The target is a bacterial HicB-like antitoxin of toxin-antitoxin system domain-containing protein.

Target sequence: MGKTRAYKVIFEPAEEGGYTVYVPSLPGCISEGDTYEEALANVKEAIKGWIEVSEQFGDEIPQSDVIVDVVEISLSDEQTA

Starting nanobody (VHH), numbered sequentially along the chain: QVQLQESGGGLVQAGGSLRLSCAASGTIYSILAMGWYRQAPGKERELVAGIASNGYALYADSVKGRFTISRDNAKNTVYLQMNSLKPEDTAVYYCAVTAQDAARPDYKDKYWGQGTQVTVSS

In silico complex, binder last:
């Protein structure tokens, strides 16, 4: 079995349509696409390239990914009507 | 064996541009990552830019927006276009390439160029 690594990615919808995608655990690893599927394919290529440069030039690659959670807060500004 | 030949350095005024080139030759089985490091006097060598075999490029924060790395896989050559040069960019720039020598195709080795001086005057 070849090496398979998984990374969490963040899709940010663009104002004109499409997506910007970044990889929180890989600093500076970012991509984009006009559709979800294009952006996903592009970020996979970006991850491969990021790892190739970092690994082969001797930089450390993070061994663990980030944790994504949802935090609920209450805002005390109830004056608006 | 794999050899690297750098060119394109020199003296330039601040705000000017230079283009560095580095060609890999020899008994090459494959070329993988290519890139540029620099070392100023009294400082550690630092990565300036790297480019993967699929063309994905990484840059040091200090050069983003001013430098562009590219590669020509048919010529096994990597380029660094340096625009808006600053005196702080003065350093010896070294080409770095990860490659597999045809004599040892199972091994990925890192090769270094001889270095080329870039001097940016104010």
């Amino acid at each position: 079995m070849g090496k398979t690594r998984a990374y969490k990615v963040i899709f940010e919808p663009a104002e004109e349509g499409g997506y910007t995608v970044y990889v929180p655990s890989l600093p500076g690893c970012i991509s984009e696409g006009d559709t979800y599927e294009e952006a996903l394919a592009n970020v996979k290529e970006a991850i491969k390239g990021w790892i190739e440069v970092s690994e082969q030039f001797g930089d450390e690659i993070p061994q663990s990914d980030v944790i994504v959670d949802v935090v609920e807060i209450s805002l005390s500004d109830e004056q608006t009507a | 064996q794999v050899q690297l030949q750098e060119s394109g350095g020199g003296l330039v005024q601040a705000g000017g541009s230079l283009r560095l080139s580095c060609a890999a030759s020899g008994t090459i089985y494959s070329i993988l990552a290519m890139g540029w490091y620099r070392q100023a006097p009294g400082k550690e060598r630092e990565l300036v830019a790297g480019i993967a075999s699929n063309g994905y490029a990484l840059y040091a924060d200090s050069v983003k927006g001013r430098f562009t790395i590219s590669r020509d896989n048919a010529k096994n050559t990597v380029y660094l276009q340096m625009n808006s040069l600053k005196p702080e960019d003065t350093a010896v720039y070294y080409c770095a390439v990860t490659a597999q020598d045809a004599a040892r195709p199972d091994y990925k080795d890192k090769y270094w160029g001889q270095g080329t001086q870039v001097t940016v005057s104010s």

Nothing here rests on measurement: every structure and every effect on binding is a prediction.

The first variant, A33Q/S53N, changes two small binder residues. A33 in CDR1 lies against target Q56 and F57 and hydrogen-bonds to Q56 through its backbone, while S53 in CDR2 bonds to target E52 through both backbone and side chain. This variant is predicted to bind far less tightly than the starting design, which remains the baseline. It cannot be placed reliably on the target. Glutamine may crowd the target helix, or asparagine may upset the bonds to E52, but the two effects cannot be separated.

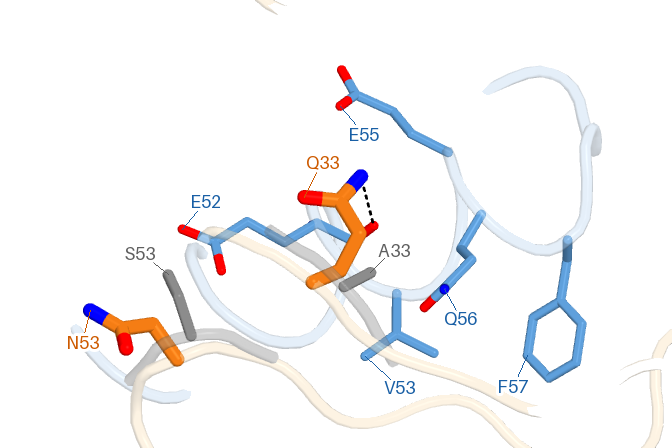
A33Q/S53N beside target E52, V53, E55, Q56 and F57, with old side chains in gray, new ones in orange and target residues in blue. These views use one predicted model apiece and draw its polar contacts as dashes; some don't hold up in repeat predictions, and the text doesn't count them.

A96P alters a CDR3 alanine that rests against target F57. If tested, it is expected to come out level with the baseline, and it is not kept. The proline variant trades the packing on F57 for a backbone hydrogen bond to target Q56, and the loss and gain may roughly cancel.

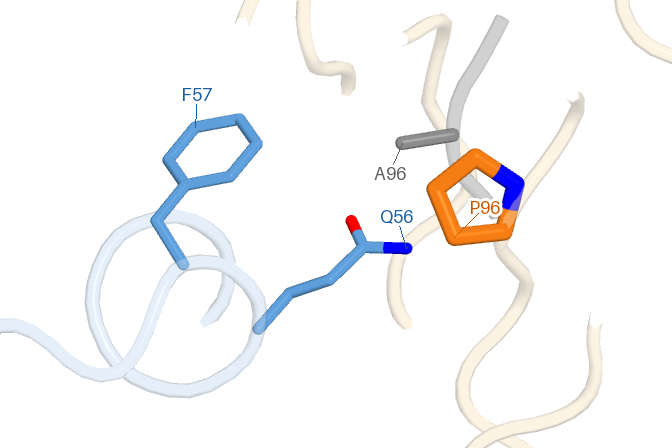
A96P with target Q56 and F57.

L32V/Y56A shortens two side chains. L32 in CDR1 touches target Q56, and the binder's Y56, in CDR2, lies across target A46, G49 and W50 while hydrogen-bonding to the backbone of G28. Given these mutations, the variant is expected to fall short of the baseline in binding. No dependable bound structure emerges. Losing the ring is a plausible cause, since alanine cannot cover the same stretch of helix, although L32V may contribute.

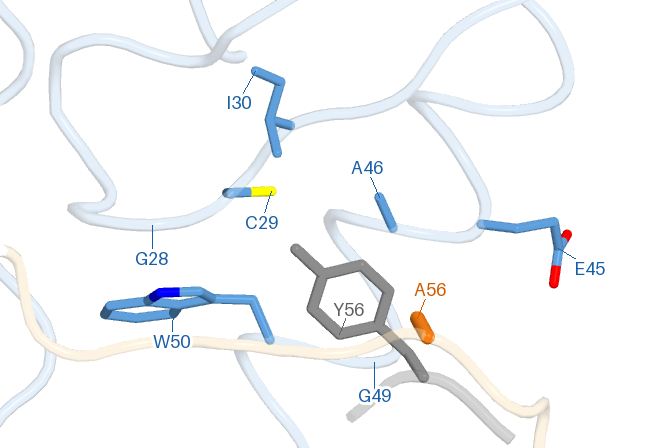
Y56A amid target G28, C29, I30, E45, A46, G49 and W50.

K110L replaces a CDR3 lysine that lies along target F57 and hydrogen-bonds to its backbone. The variant is predicted to bind about as tightly as the baseline, so lysine stays. Leucine keeps the packing but cannot make the bond. Elsewhere, binder A33 picks up target V53 and framework Y37 bonds to target D59, which may make up the difference.

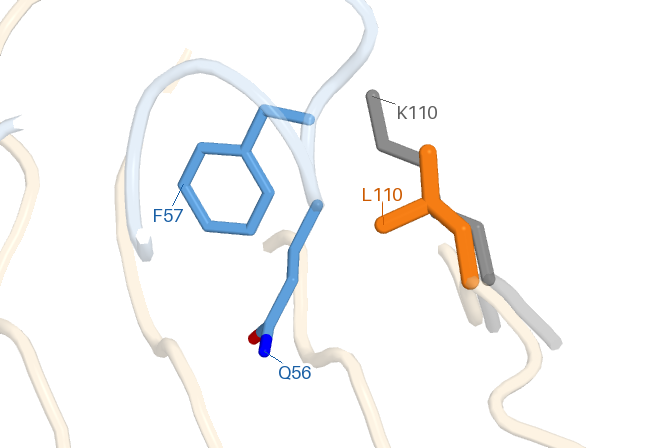
K110L next to target Q56 and F57.

A33I, on its own, puts a branched side chain where the binder's alanine meets target Q56 and F57. In a binding test, it is predicted to finish far behind the baseline. The complex has no convincing arrangement. Isoleucine branches right next to the backbone, and the likely trouble is that this space fits little more than a methyl group.

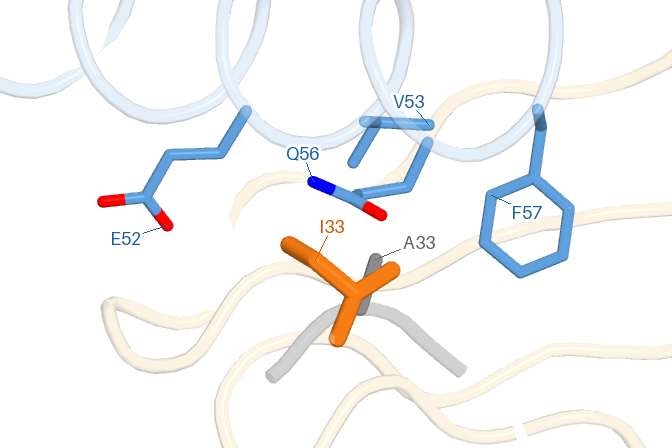
A33I facing target E52, V53, Q56 and F57.

A33L replaces the same alanine against target Q56 and F57, with the branch one carbon farther out. The variant is expected to fall well short of the baseline. Its position on the target is again uncertain. Moving the branch brings no rescue, which points to overall bulk as the problem.

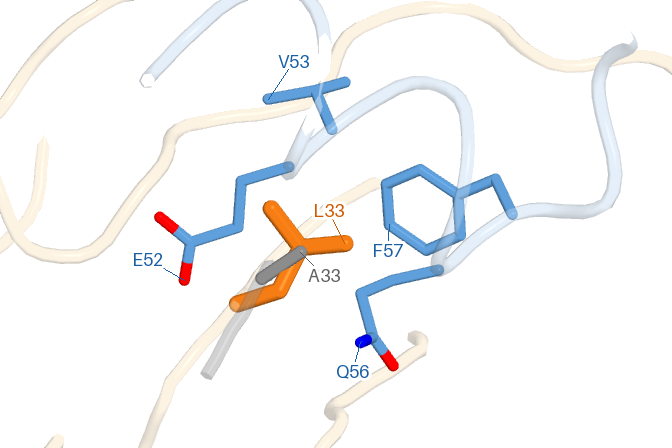
A33L facing target E52, V53, Q56 and F57.

L58M exchanges a CDR2 leucine that touches target V53 for a more flexible hydrophobic residue. The modelled binding is about as tight as the baseline's, and the mutation is not carried forward. Methionine touches V53 too, so this contact appears to tolerate a change of shape at similar size.

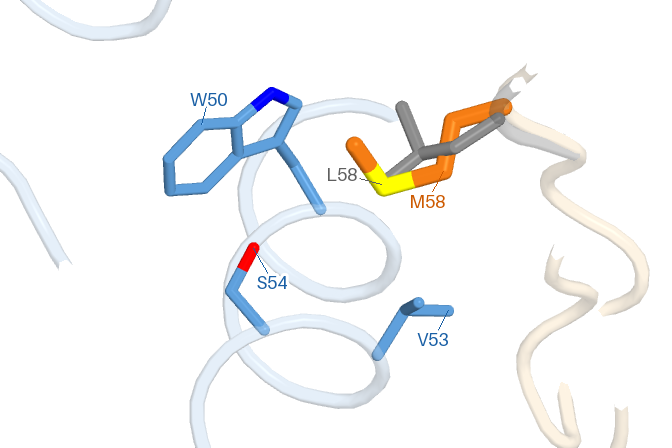
L58M near target W50, V53 and S54.

A33Y brings an aromatic ring to the CDR1 site that contacts target Q56 and F57. If tested, it should by prediction trail the baseline by a wide margin. No trustworthy binding mode is found. A ring could in principle stack with F57, but there is probably no room for one while the binder's backbone sits this close to the helix.

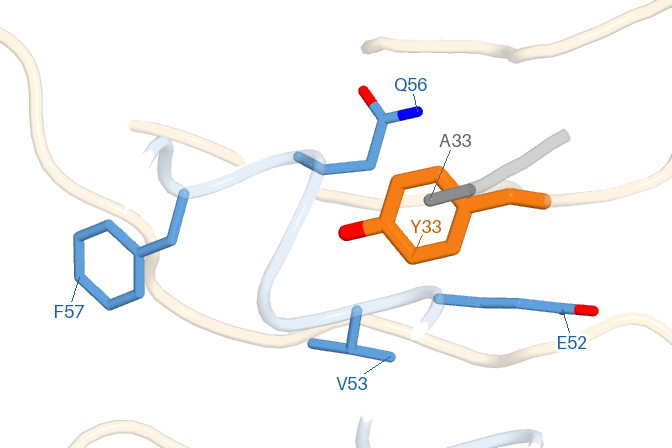
A33Y facing target E52, V53, Q56 and F57.

A52V enlarges a CDR2 alanine that sits over target G49 and E52. With this mutation, the variant is expected to match the baseline, which stays unchanged. Valine contacts target E52 and V53, and the binder shifts. Binder S53 loses its bonds to E52, and N54 loses its bond to the backbone of target E45. In return, binder Y37 bonds to target D59, binder D61 bonds to the backbone of target G28, and binder Y56 reaches V53. The extra bulk seems to be absorbed by swapping one set of contacts for a comparable one.

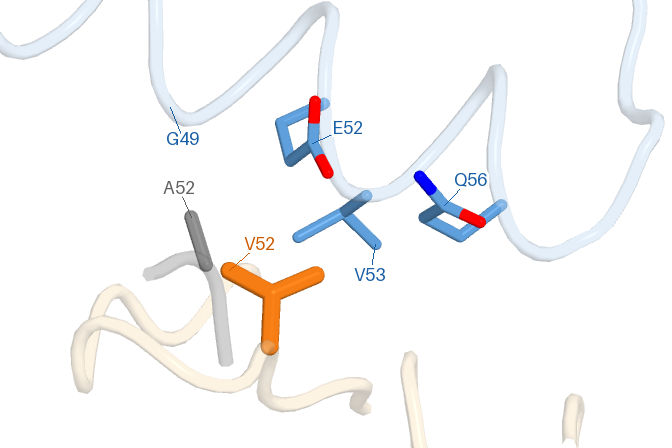
A52V over target G49, E52, V53 and Q56.

A33L/Y56N enlarges the alanine beside target Q56 and F57 and puts a small amide in place of the ring that contacts target G28, A46, G49 and W50. This variant is predicted to bind much less tightly than the baseline. Its placement is too uncertain to give contacts. A33L alone is already very damaging in the predictions, so little can be learned about the asparagine.

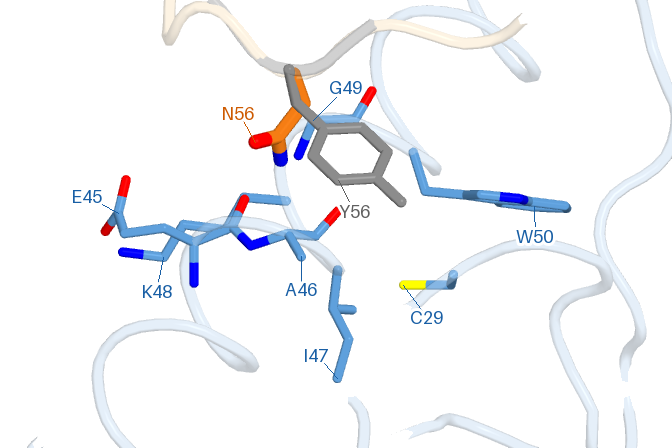
Y56N, with the variant laid onto the earlier design's pose, near target C29, A46, G49 and W50.

Y56F removes only the hydroxyl from the CDR2 tyrosine, which bonds to the backbone of target G28 and covers A46, G49 and W50. If tested, it is expected to come out ahead, and it becomes the new baseline. Phenylalanine gives up the hydrogen bond, keeps the helix contacts and adds target C29. A glycine in a helix leaves a shallow hollow where a ring can lie flat. The hydroxyl's bond may not have repaid the cost of burying a polar group in such nonpolar surroundings.

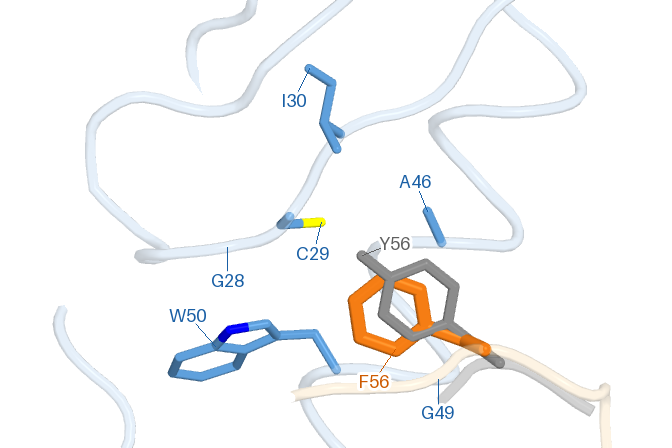
Y56F among target G28, C29, I30, A46, G49 and W50.

A33Y/G35Y adds two rings to CDR1. In the baseline that now carries Y56F, A33 touches target E52 and Q56 and makes a backbone bond to E52, while G35 only grazes target F57. The variant is expected to fall far below the baseline in binding. It finds no well-defined seat on the target. That agrees with the apparent crowding from A33Y alone and leaves the effect of G35Y unknown.

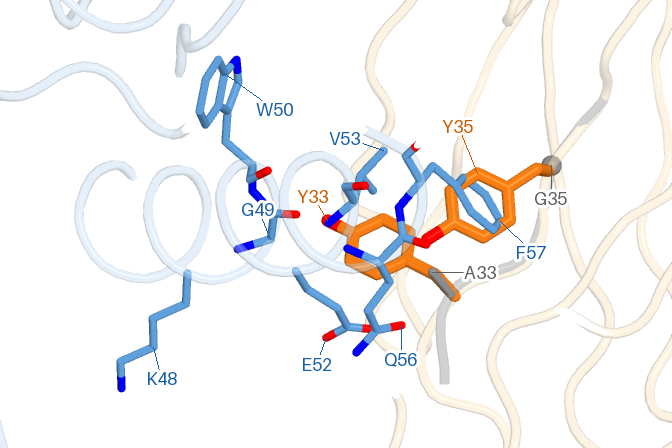
A33Y/G35Y, with the variant laid onto the earlier design's pose, beside target G49, E52, V53, Q56 and F57.

F56Y/L58V restores the hydroxyl to the ring lying on target C29, A46, G49 and W50, and shortens the leucine that now touches target W50 and V53. The variant is predicted to bind less tightly than the baseline. Tyrosine loses C29 and bonds to the backbone of A46, valine keeps the leucine's partners, and binder A33 loses its backbone bond to target E52. Undoing Y56F could account for the decline, so valine cannot be judged separately.

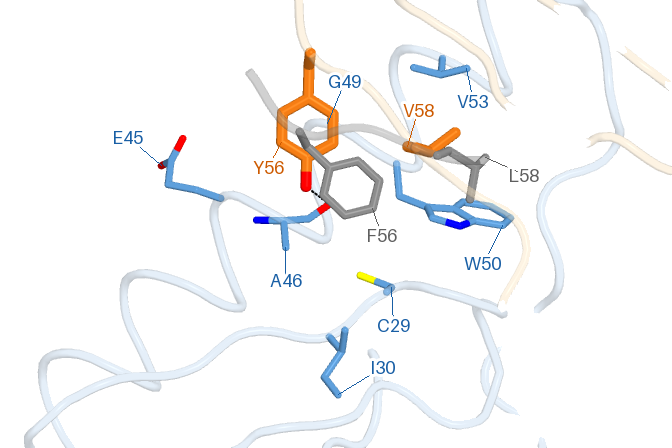
F56Y/L58V with target C29, A46, G49, W50 and V53.

S53K/L58Y enlarges two CDR2 residues, the serine bonded to target E52 and the leucine against target W50 and V53. Put to the test, it is expected to land behind the baseline. Although its charge complements E52, the lysine makes no lasting contact with the target, and the tyrosine retains only V53. Losing either the E52 bonds or the W50 packing could be responsible.

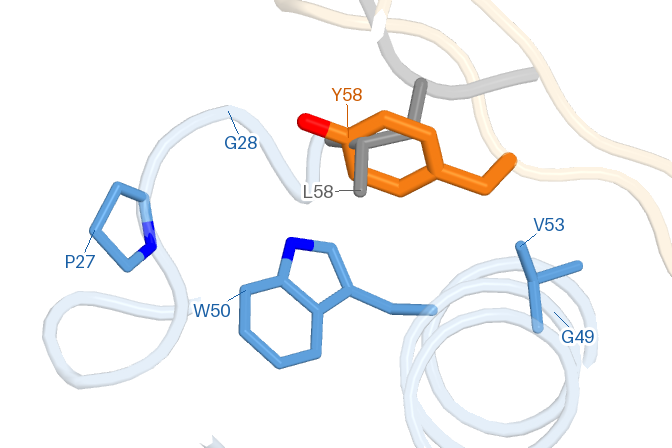
L58Y near target P27, G28, G49, W50 and V53.

G50D/K110Y changes a CDR2 glycine that just brushes target V53 and F57, along with the CDR3 lysine lying against F57. Given this pair, binding is expected to fall far short of the baseline. The binder cannot be positioned with any certainty. Aspartate would put a charge next to a hydrophobic patch with little apparent room, which is a reasonable suspect, but the tyrosine cannot be cleared.

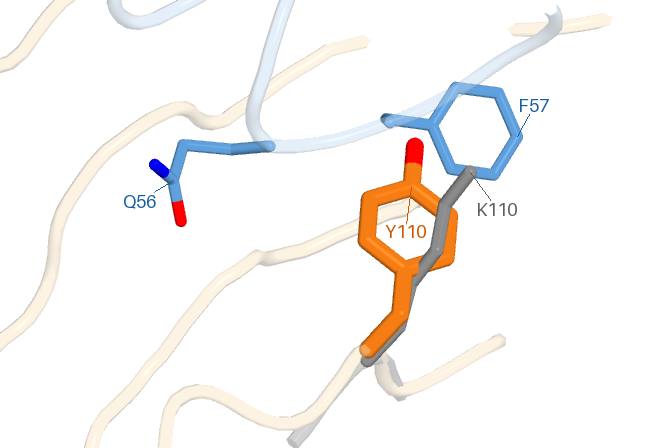
K110Y next to target Q56 and F57.

S53G strips the side chain from the binder serine that holds target E52 by both hydroxyl and backbone. The variant is predicted to bind more weakly than the baseline. Glycine preserves the backbone bond and loses the other. This suggests that the hydroxyl is useful in this pose, though a floppier loop may add to the cost.

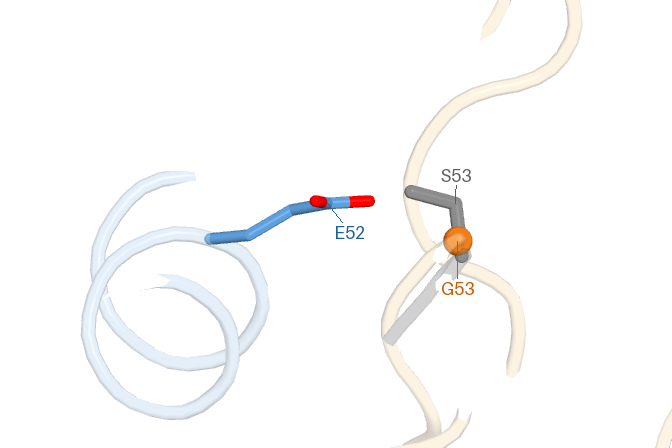
S53G opposite target E52.

F56L puts an aliphatic side chain in place of the CDR2 ring on target C29, A46, G49 and W50. If tested, it is predicted to come out far behind the baseline. Leucine touches the same residues, so the contacts alone do not explain the drop. A broad, flat ring probably fits the surface over G49 more closely than a branched chain can.

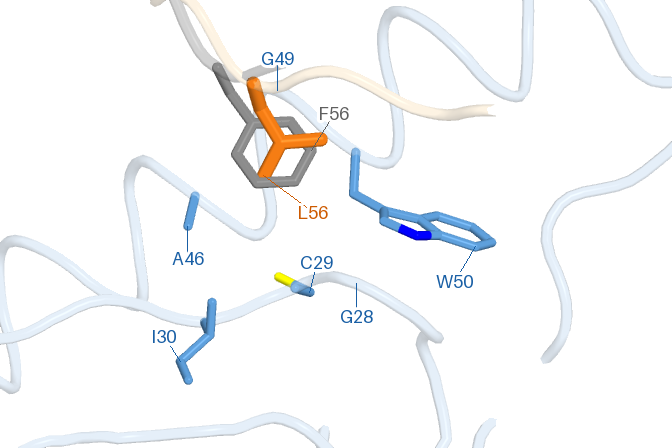
F56L among target G28, C29, I30, A46, G49 and W50.

S53A/L58Q removes the hydroxyl that bonds to target E52 and puts a polar residue in place of the leucine on target W50 and V53. The variant is expected to fall short of the baseline. Alanine has no stable contact, while glutamine keeps the packing and bonds to target S54 and the backbone of W50. The binder shifts, bringing its Y37 to target D59 and its D61 to target P27 and G28. Meanwhile, binder A33 loses its bond to E52, A52 leaves target G49, and N54 loses its bond to the backbone of target E45. The new contacts apparently do not repay those lost along the helix.

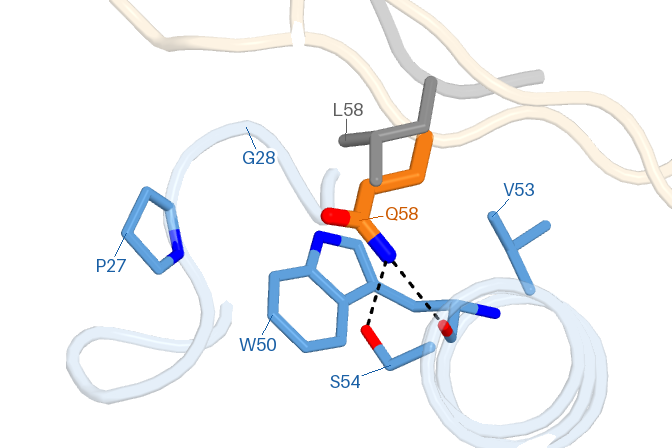
L58Q near target P27, G28, W50, V53 and S54.

S30R/L58K adds two positive charges, one at a CDR1 serine with no consistent target contact and one at the CDR2 leucine on target W50 and V53. This variant is predicted to bind more tightly than the baseline, and both mutations are kept. R30 forms a salt bridge with target E45, and K58 lays its hydrocarbon stem on target V53 and F57 while pairing with D59. The pose moves: binder L32 gains target K48 and E52, and framework L47 gains target Q56. Binder A33 loses its E52 bond and its Q56 packing, and Y37 leaves F57. Charge pairing at both ends of the site plausibly drives the gain, but neither mutation can be credited alone.

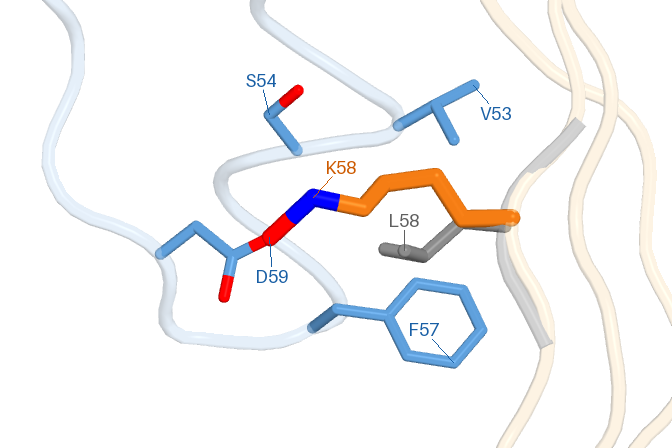
L58K, with the old binder laid onto the new pose, beside target V53, S54, F57 and D59.

The best design overall is S30R/Y56F/L58K. It is predicted to bind far better than the starting nanobody, with moderate confidence in the modelled interface.

Final sequence: QVQLQESGGGLVQAGGSLRLSCAASGTIYRILAMGWYRQAPGKERELVAGIASNGFAKYADSVKGRFTISRDNAKNTVYLQMNSLKPEDTAVYYCAVTAQDAARPDYKDKYWGQGTQVTVSS

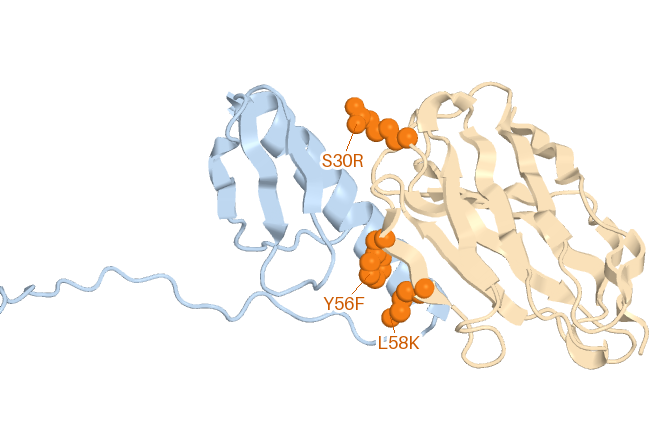
The whole final complex, with the target in pale blue, the binder in pale orange and the side chains that differ from the start as orange spheres.

The predictions favor a binder that lies close along the target helix from E45 to F57, covering its nonpolar face and pairing with the acidic residues around it. The clearest preference is for an aromatic ring at binder position 56, which in the final pose meets target G28, W50 and V53. Phenylalanine does better there than tyrosine and far better than leucine. Binder L32, A33, L47, A52 and T98 supply further packing along the helix, and N54 bonds to the backbone of target I30.

Around that core, the predictions favor long, positive side chains that can reach an acidic partner. Binder R30 and K58, supported only as a pair, meet target E45 and D59, and the unchanged K108 bridges to target E52 and E55. A nearby acid is no guarantee, since lysine at binder position 53 finds no partner. Serine is the best-supported choice there, although its bonds to E52 are not among the final contacts. A52V, L58M, A96P and K110L are each tolerated in the starting design, with no predicted gain.

Above all, the predictions favor keeping alanine at binder position 33, because every variant with a larger residue there fares far worse. They also argue against removing the ring at position 56 and, less certainly, against placing an acid at position 50 beside target V53 and F57.